# Fitting a minibinder to a charged strand and a mixed helix

An exposed strand offers backbone hydrogen bonds, but a binder has to compete with water for them. At this site on a DUF2969 domain-containing protein from Lactobacillaceae, the strand is rich in lysine, while a neighboring helix mixes acidic side chains with greasy ones. A 91-residue minibinder has to accommodate both surfaces at once.

Target sequence: MSKKDKSISVTLNETKVNDQTVTEVLIGKQIIGQVIQNGDRYEAEMMSDNQPFAHSKSFDESLQEVLSAYHLHKG

Starting binder: SNYTFKPSEDRSKKLKKLDKETQEVLIELLTEAVDKAVKKGIFELIIMEADFKGETYTFMALPGIFRGELPLWASIYDKNKEALYFAEVNN

Structure prediction before any mutation:
């Protein structure tokens, strides 16, 4: 069994757009996606798509969805 | 250092389709990734890749946004980048 690991530093930048809280997700200086609060739910959106692909009542779960999708390079 | 996993039903179904030995090994490896995230104590995504019985799996653990403490979210993906398991983790 072989094993490799690494870690990726993540920066979050919270803003408000038309009374919605939008959290931009950054790796380095690149915005890779965002988490948008919509009521009691958090929508995950990749920067390239501008449409939600996942949502959750947990901010952290939706954030994980953005980061996982970025790293896995969904095609 | 004992963690409780609360799996998402929608994103955790494929793990149950694997044989029991593989399920146990993958959860053990995911637990290792979770432990690294908790011990590192900073806001960084932990990514671990491991091979088992000729298959490659990816494990991810993301500390909560405040201090790298529980609860956090952890996940397992197969070689096709499909989710096998996605869970909230507490101690």
């Amino acid at each position: 069994m072989s094993k490799k690991d690494k870690s990726i530093s993540v920066t979050l930048n919270e803003t408000k757009v038309n009374d919605q809280t939008v959290t931009e997700v950054l790796i380095g200086k690149q915005i890779i996606g965002q988490v948008i609060q919509n009521g009691d739910r958090y929508e995950a959106e990749m920067m390239s798509d501008n449409q939600p692909f996942a949502h959750s009542k947990s901010f952290d779960e939706s954030l994980q969805e953005v980061l996982s999708a970025y790293h896995l390079h969904k095609g | 250092s004992n963690y409780t996993f609360k799996p998402s039903e929608d994103r955790s179904k494929k793990l149950k389709k694997l044989d029991k030995e593989t399920q146990e090994v993958l959860i053990e490896l995911l637990t290792e990734a979770v432990d690294k995230a908790v011990k590192k104590g900073i806001f960084e995504l932990i990514i671990m890749e491991a091979d088992f019985k000729g298959e490659t799996y990816t494990f991810m653990a993301l500390p909560g946004i405040f201090r790298g403490e529980l609860p956090l979210w952890a996940s397992i993906y197969d070689k096709n980048k499909e989710a096998l398991y996605f869970a909230e983790v507490n101690n």

All structures and outcomes here are computed predictions, and none has been tested in the lab. Each variant is made from the best design so far and compared with it. Target residues are always identified as such, and all others belong to the binder.

## Along the helix and beside the strand

The first variant is R11->K/F66->H. R11, in a loop, forms a salt bridge with target E65, while F66, in the third strand, has no lasting contact with the target. The variant is a keeper, predicted to bind better.

K11 bridges to both E61 and E65 on the target's helix, H66 stays clear of the target, and E49 loses a salt bridge to target K4. Reaching another acid may explain the gain, though the mutations are not separated here. Both carry forward.

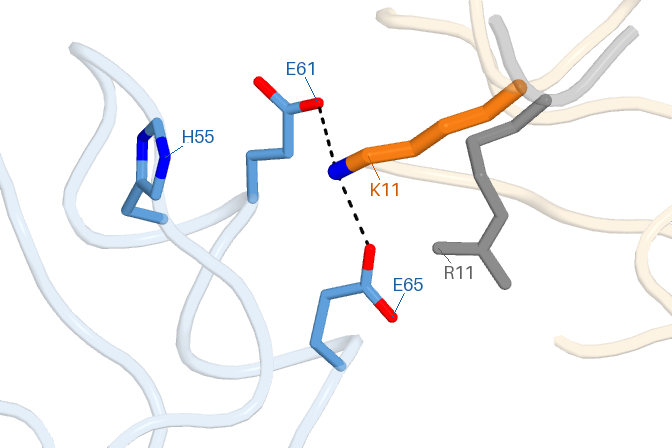
R11->K near target H55, E61 and E65, with the old side chain in gray, the new one in orange and target residues in blue. Dashes in these pictures mark polar contacts in a single prediction; a bond that most other predictions lack is treated as absent in the text.

Next comes E24->K/F43->G/P71->R. The loop residue F43 rests against target V10, L12 and L63, whereas E24 in the second helix and P71 in the fourth strand have no regular partner on the target. Predicted recognition improves over the best design so far, and all three mutations stay.

G43 makes a backbone hydrogen bond with target V10, against which L45 now packs. R71 forms a salt bridge with target D60, and K24 remains out of contact. Longer strand pairing and the new charge pair are both plausible contributors.

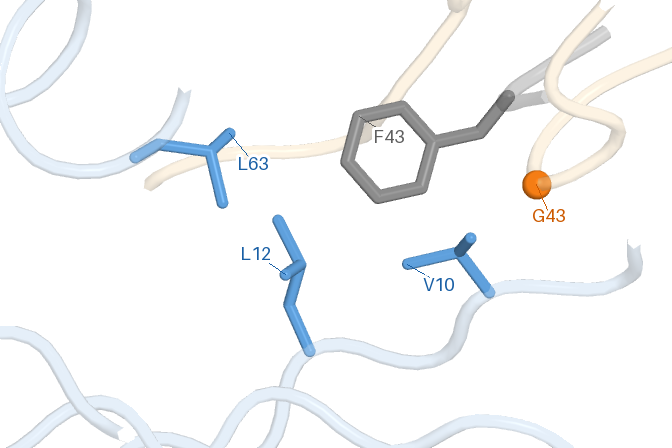
F43->G beside target V10, L12 and L63.

In the fifth strand, F86->M replaces a ring lying against target D60, E61 and Q64. The binder ends up binding better in the model, so M86 is kept. Methionine lies along target E61, Q64 and E65, while W73 gains packing against target Q64 and K81 against target H73. A flexible chain may follow this polar surface more easily than a rigid ring.

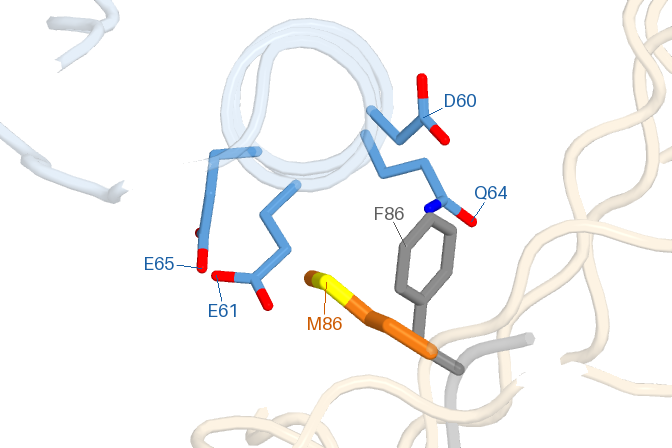
F86->M with target D60, E61, Q64 and E65.

## Charged side chains at the interface

D10->G/E44->I removes two acids. The loop residue D10 sits near the similarly charged target E61, and E44, in the second strand, packs against target S9 and hydrogen-bonds to it. Predicted binding falls far short of the best design so far, and the pair is discarded.

G10 loses touch with the target, I44 keeps only the packing, and K11 loses its salt bridge to target E65. Glycine may loosen the loop carrying K11, or isoleucine may suit its polar surroundings poorly. Either mutation could be responsible.

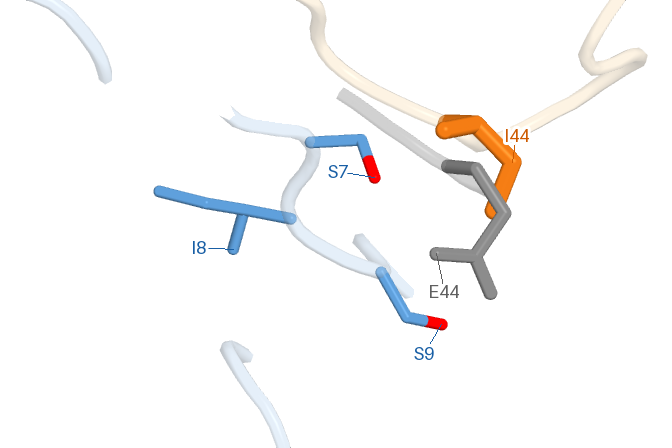
E44->I opposite target S7, I8 and S9.

D10->H changes only the aspartate near target E61. This mutant is classed as neutral for predicted affinity, and D10 stays. Histidine just grazes target E61, so relieving the apparent repulsion seems to be worth little.

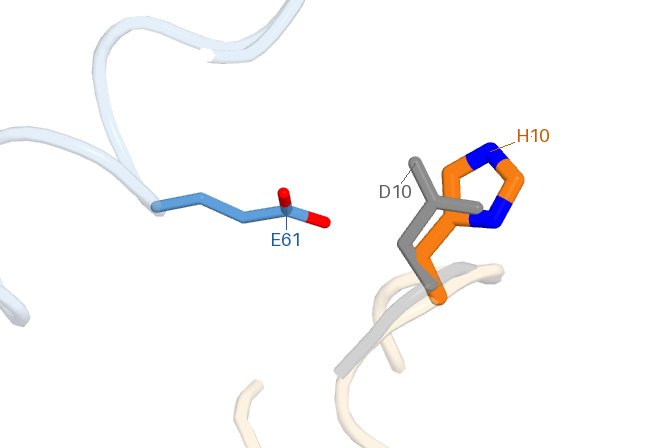
D10->H near target E61.

K36->A/R71->E alters two salt-bridging residues: K36, in the second helix, pairs with target D5, and R71 with target D60. This variant is one to drop, with far worse predicted binding.

A36 no longer reaches the target, and E71 places a negative charge beside target D60. Erasing one attraction and turning another into repulsion probably explains the loss, although the share of each is unknown.

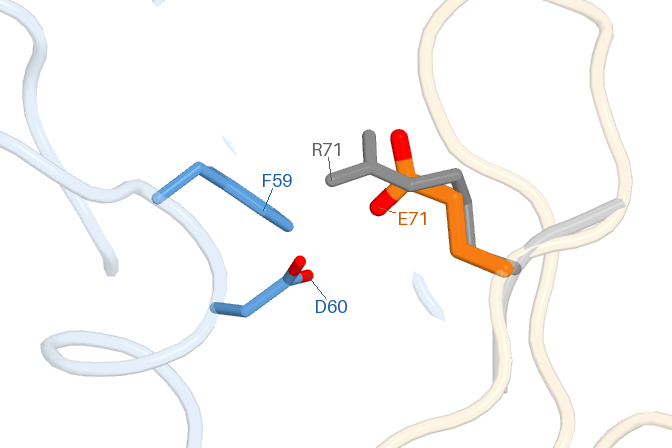
R71->E beside target F59 and D60.

## The paired strand and the end of the helix

I46->V shortens a second-strand side chain that leans on target S7. Modelled recognition is on a par with the best design so far, and I46 remains. Valine only brushes target K6 and S7, while K40 picks up packing against that serine. The extra carbon appears dispensable.

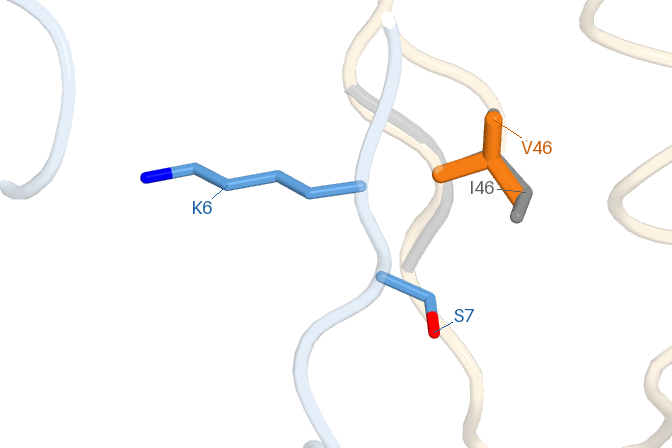
I46->V opposite target K6 and S7.

K81->E reverses the charge of a loop residue that touches target L72 and H73 and hydrogen-bonds to the leucine's backbone. The binder is expected to bind about as well as before, and the mutation is left behind.

E81 still touches target L72 but lacks the hydrogen bond. New contacts elsewhere, including a salt bridge from D10 to target K57, may compensate, or the original bond may contribute little.

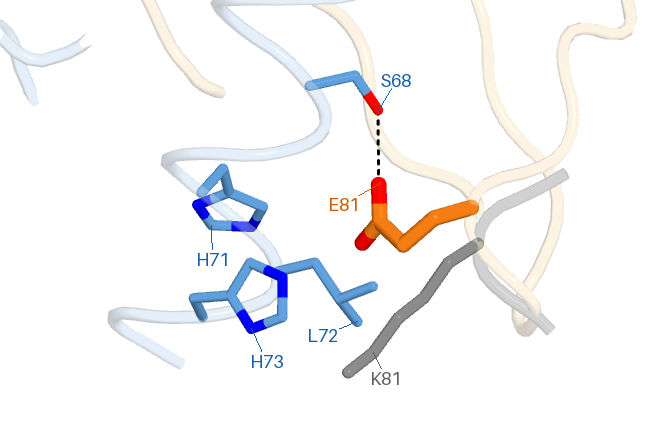
K81->E with target S68, H71, L72 and H73.

I47->G removes a second-strand side chain that nestles against target K6, I8 and H71, at a position whose backbone pairs with target K6. The variant underperforms the best design so far in predicted binding and is rejected.

G47 keeps the backbone hydrogen bond but none of the packing. Isoleucine probably matters because it spans the target's strand and helix, and glycine also tends to destabilize strands.

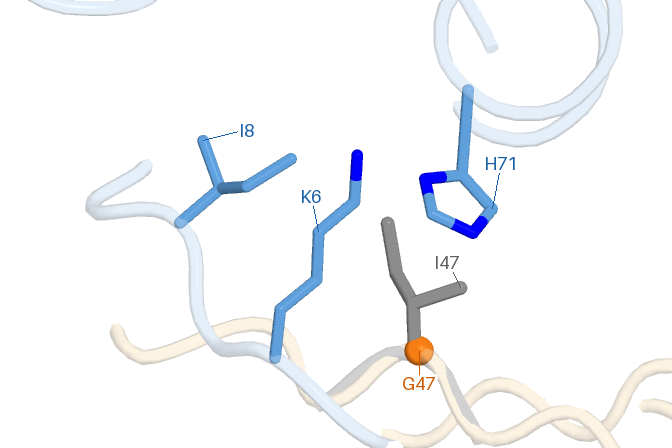
I47->G among target K6, I8 and H71.

M48->W/A74->R enlarges two strand residues. M48 lies against target D5, and A74 hydrogen-bonds through its backbone to target Q64. The prediction is affinity-neutral, and neither mutation is adopted.

W48 covers target K3 as well as D5, while R74 simply repeats the backbone bond. Other contacts shift both ways, with A87 gaining a bond to target Q64 and S8 losing one to target E61. The added bulk brings no evident net benefit.

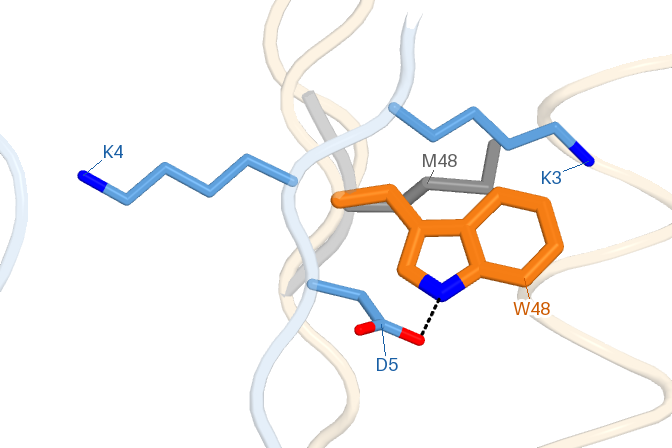
M48->W beside target K3, K4 and D5.

## The start of the target's helix

W73->I replaces a fourth-strand tryptophan that contacts target L12, F59, D60, L63 and Q64 and hydrogen-bonds to the aspartate. The variant is predicted to bind worse and is dropped.

I73 touches target D60, E61 and Q64, but has neither the hydrogen bond nor the hydrophobic partners. The broad indole ring, with its hydrogen-bond donor, seems to serve this mixed patch in a way isoleucine cannot.

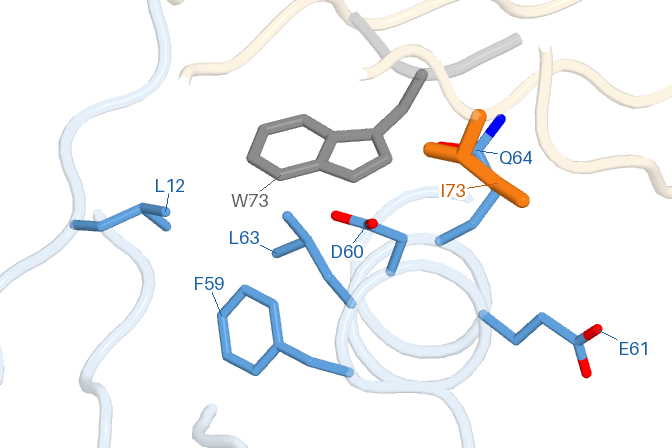
W73->I with target L12, F59, D60, E61, L63 and Q64.

E88->V changes a fifth-strand glutamate that sits close to another acid, target D60. Computed recognition is improved, making this the best design so far.

V88 packs against target D60, although R67 loses its packing with target E14 and S75 its hydrogen bond to target Q64. The likely benefit is the exchange of repulsion for contact, using a residue well suited to strands.

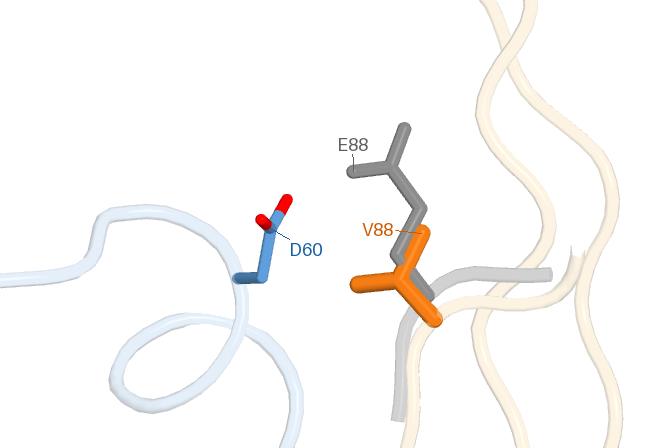
E88->V next to target D60.

## Around the loop leading into the paired strand

E44->H revisits the glutamate that touches and hydrogen-bonds to target S9. The binder ends up with much the same predicted binding, so E44 stays. Histidine gives up those contacts and merely skims target S7 and I8. Losing this hydrogen bond is therefore unlikely, alone, to explain the large drop with D10->G/E44->I.

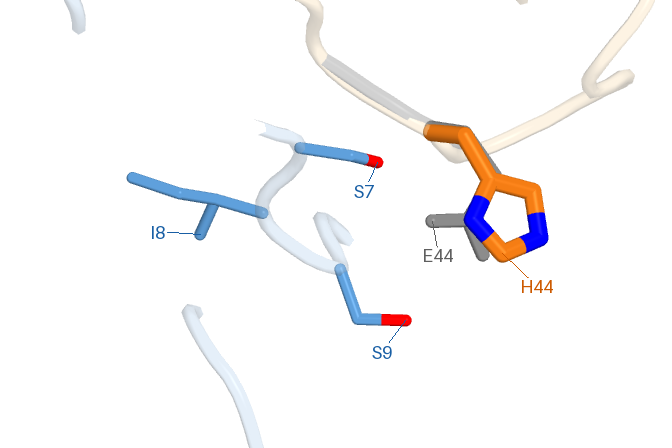
E44->H opposite target S7, I8 and S9.

G43->I adds a side chain to the loop glycine whose backbone pairs with target V10. Modelled binding trails the best design so far by a wide margin, and glycine is retained.

I43 preserves the backbone bond but adds no packing. Meanwhile, E44 stops packing against target S9, and T58 and Y77 against target L72. Isoleucine branches right beside the backbone, so it may strain the loop and shift the binder, though the contacts alone do not explain so large a loss.

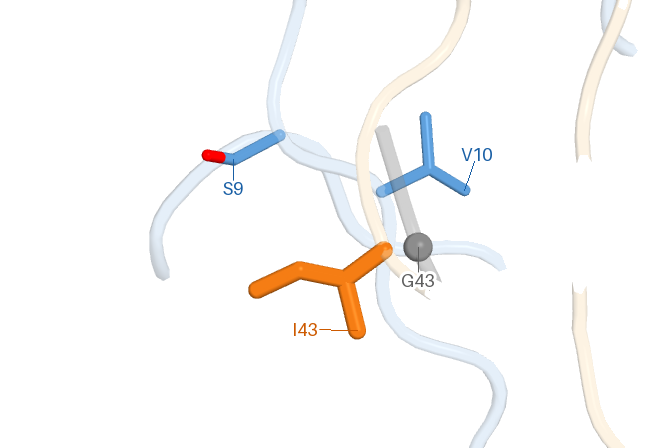
G43->I beside target S9 and V10.

H66->F restores the starting residue at a position that by now touches target F59. The mutant is classed as affinity-neutral in the model, and H66 remains. Phenylalanine meets the same partner, so either ring seems adequate. This hints that R11->K drove the first gain, although the surrounding design has since changed.

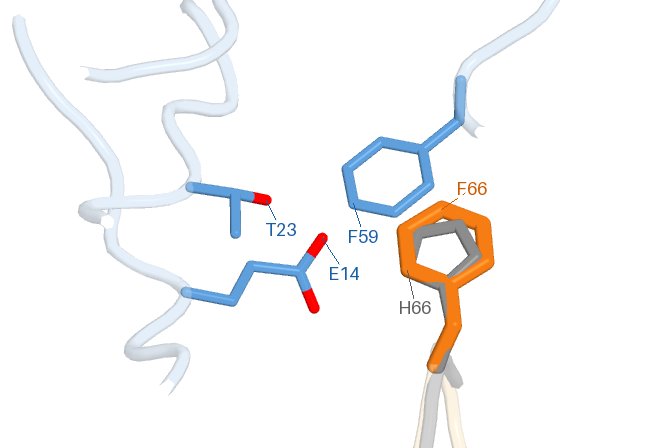
H66->F with target E14, T23 and F59.

S8->K/G43->F changes a loop serine that touches and hydrogen-bonds to target E61, together with the glycine paired with target V10. The prediction shows no gain and no loss, and the pair is set aside.

K8 forms a salt bridge with target E61. F43 keeps the backbone bond and packs against target V10 and L12, but I47 loses contact with target I8 and H71. Position 43 may tolerate phenylalanine, which branches farther out than isoleucine, or K8 may be masking a cost.

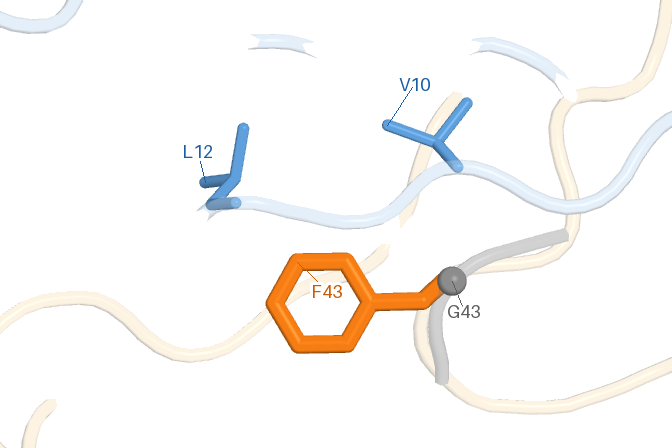
G43->F beside target V10 and L12.

## What this target wants from a binder

The best design overall is the one produced by E88->V. It carries R11->K/E24->K/F43->G/F66->H/P71->R/F86->M/E88->V and is predicted to bind far better than the starting design, with a confidently modelled interface.

Final binder: SNYTFKPSEDKSKKLKKLDKETQKVLIELLTEAVDKAVKKGIGELIIMEADFKGETYTFMALPGIHRGELRLWASIYDKNKEALYMAVVNN

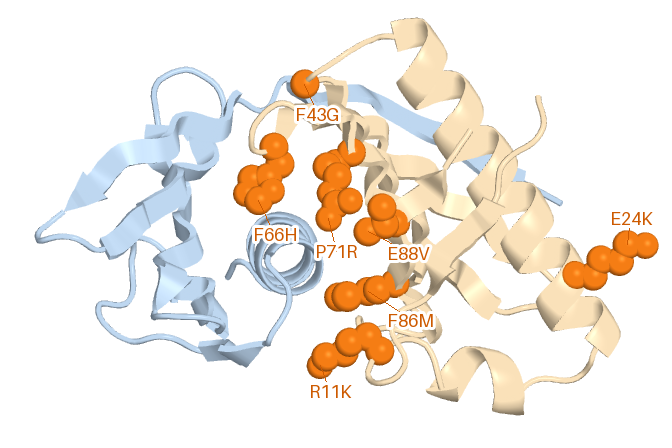
The final complex, with the target in pale blue, the binder in pale orange and side chains that differ from the start as orange spheres.

The predictions favor backbone pairing from binder positions 43, 45, 47, 49 and 51 to target V10, I8, K6, S4's lysine counterpart K4, and S2, reinforced by side-chain packing. Position 47 calls for a hydrophobic side chain reaching target I8 and H71, and position 73 for a large aromatic like tryptophan reaching target L12, F59 and L63. Along the target's helix, methionine is preferred to phenylalanine at binder position 86, and valine to glutamate at 88.

They also favor positive residues at binder positions 11, 36 and 71, facing target E65, D5 and D60, though that evidence comes from combined mutations. Glycine suits position 43, while positions 46, 66 and 81 tolerate the replacements tried.

The changes to avoid, by these predictions, are stripping the packing from I47 or W73, putting isoleucine at 43, pairing glycine at 10 with isoleucine at 44, and removing the charge at 36 while reversing it at 71.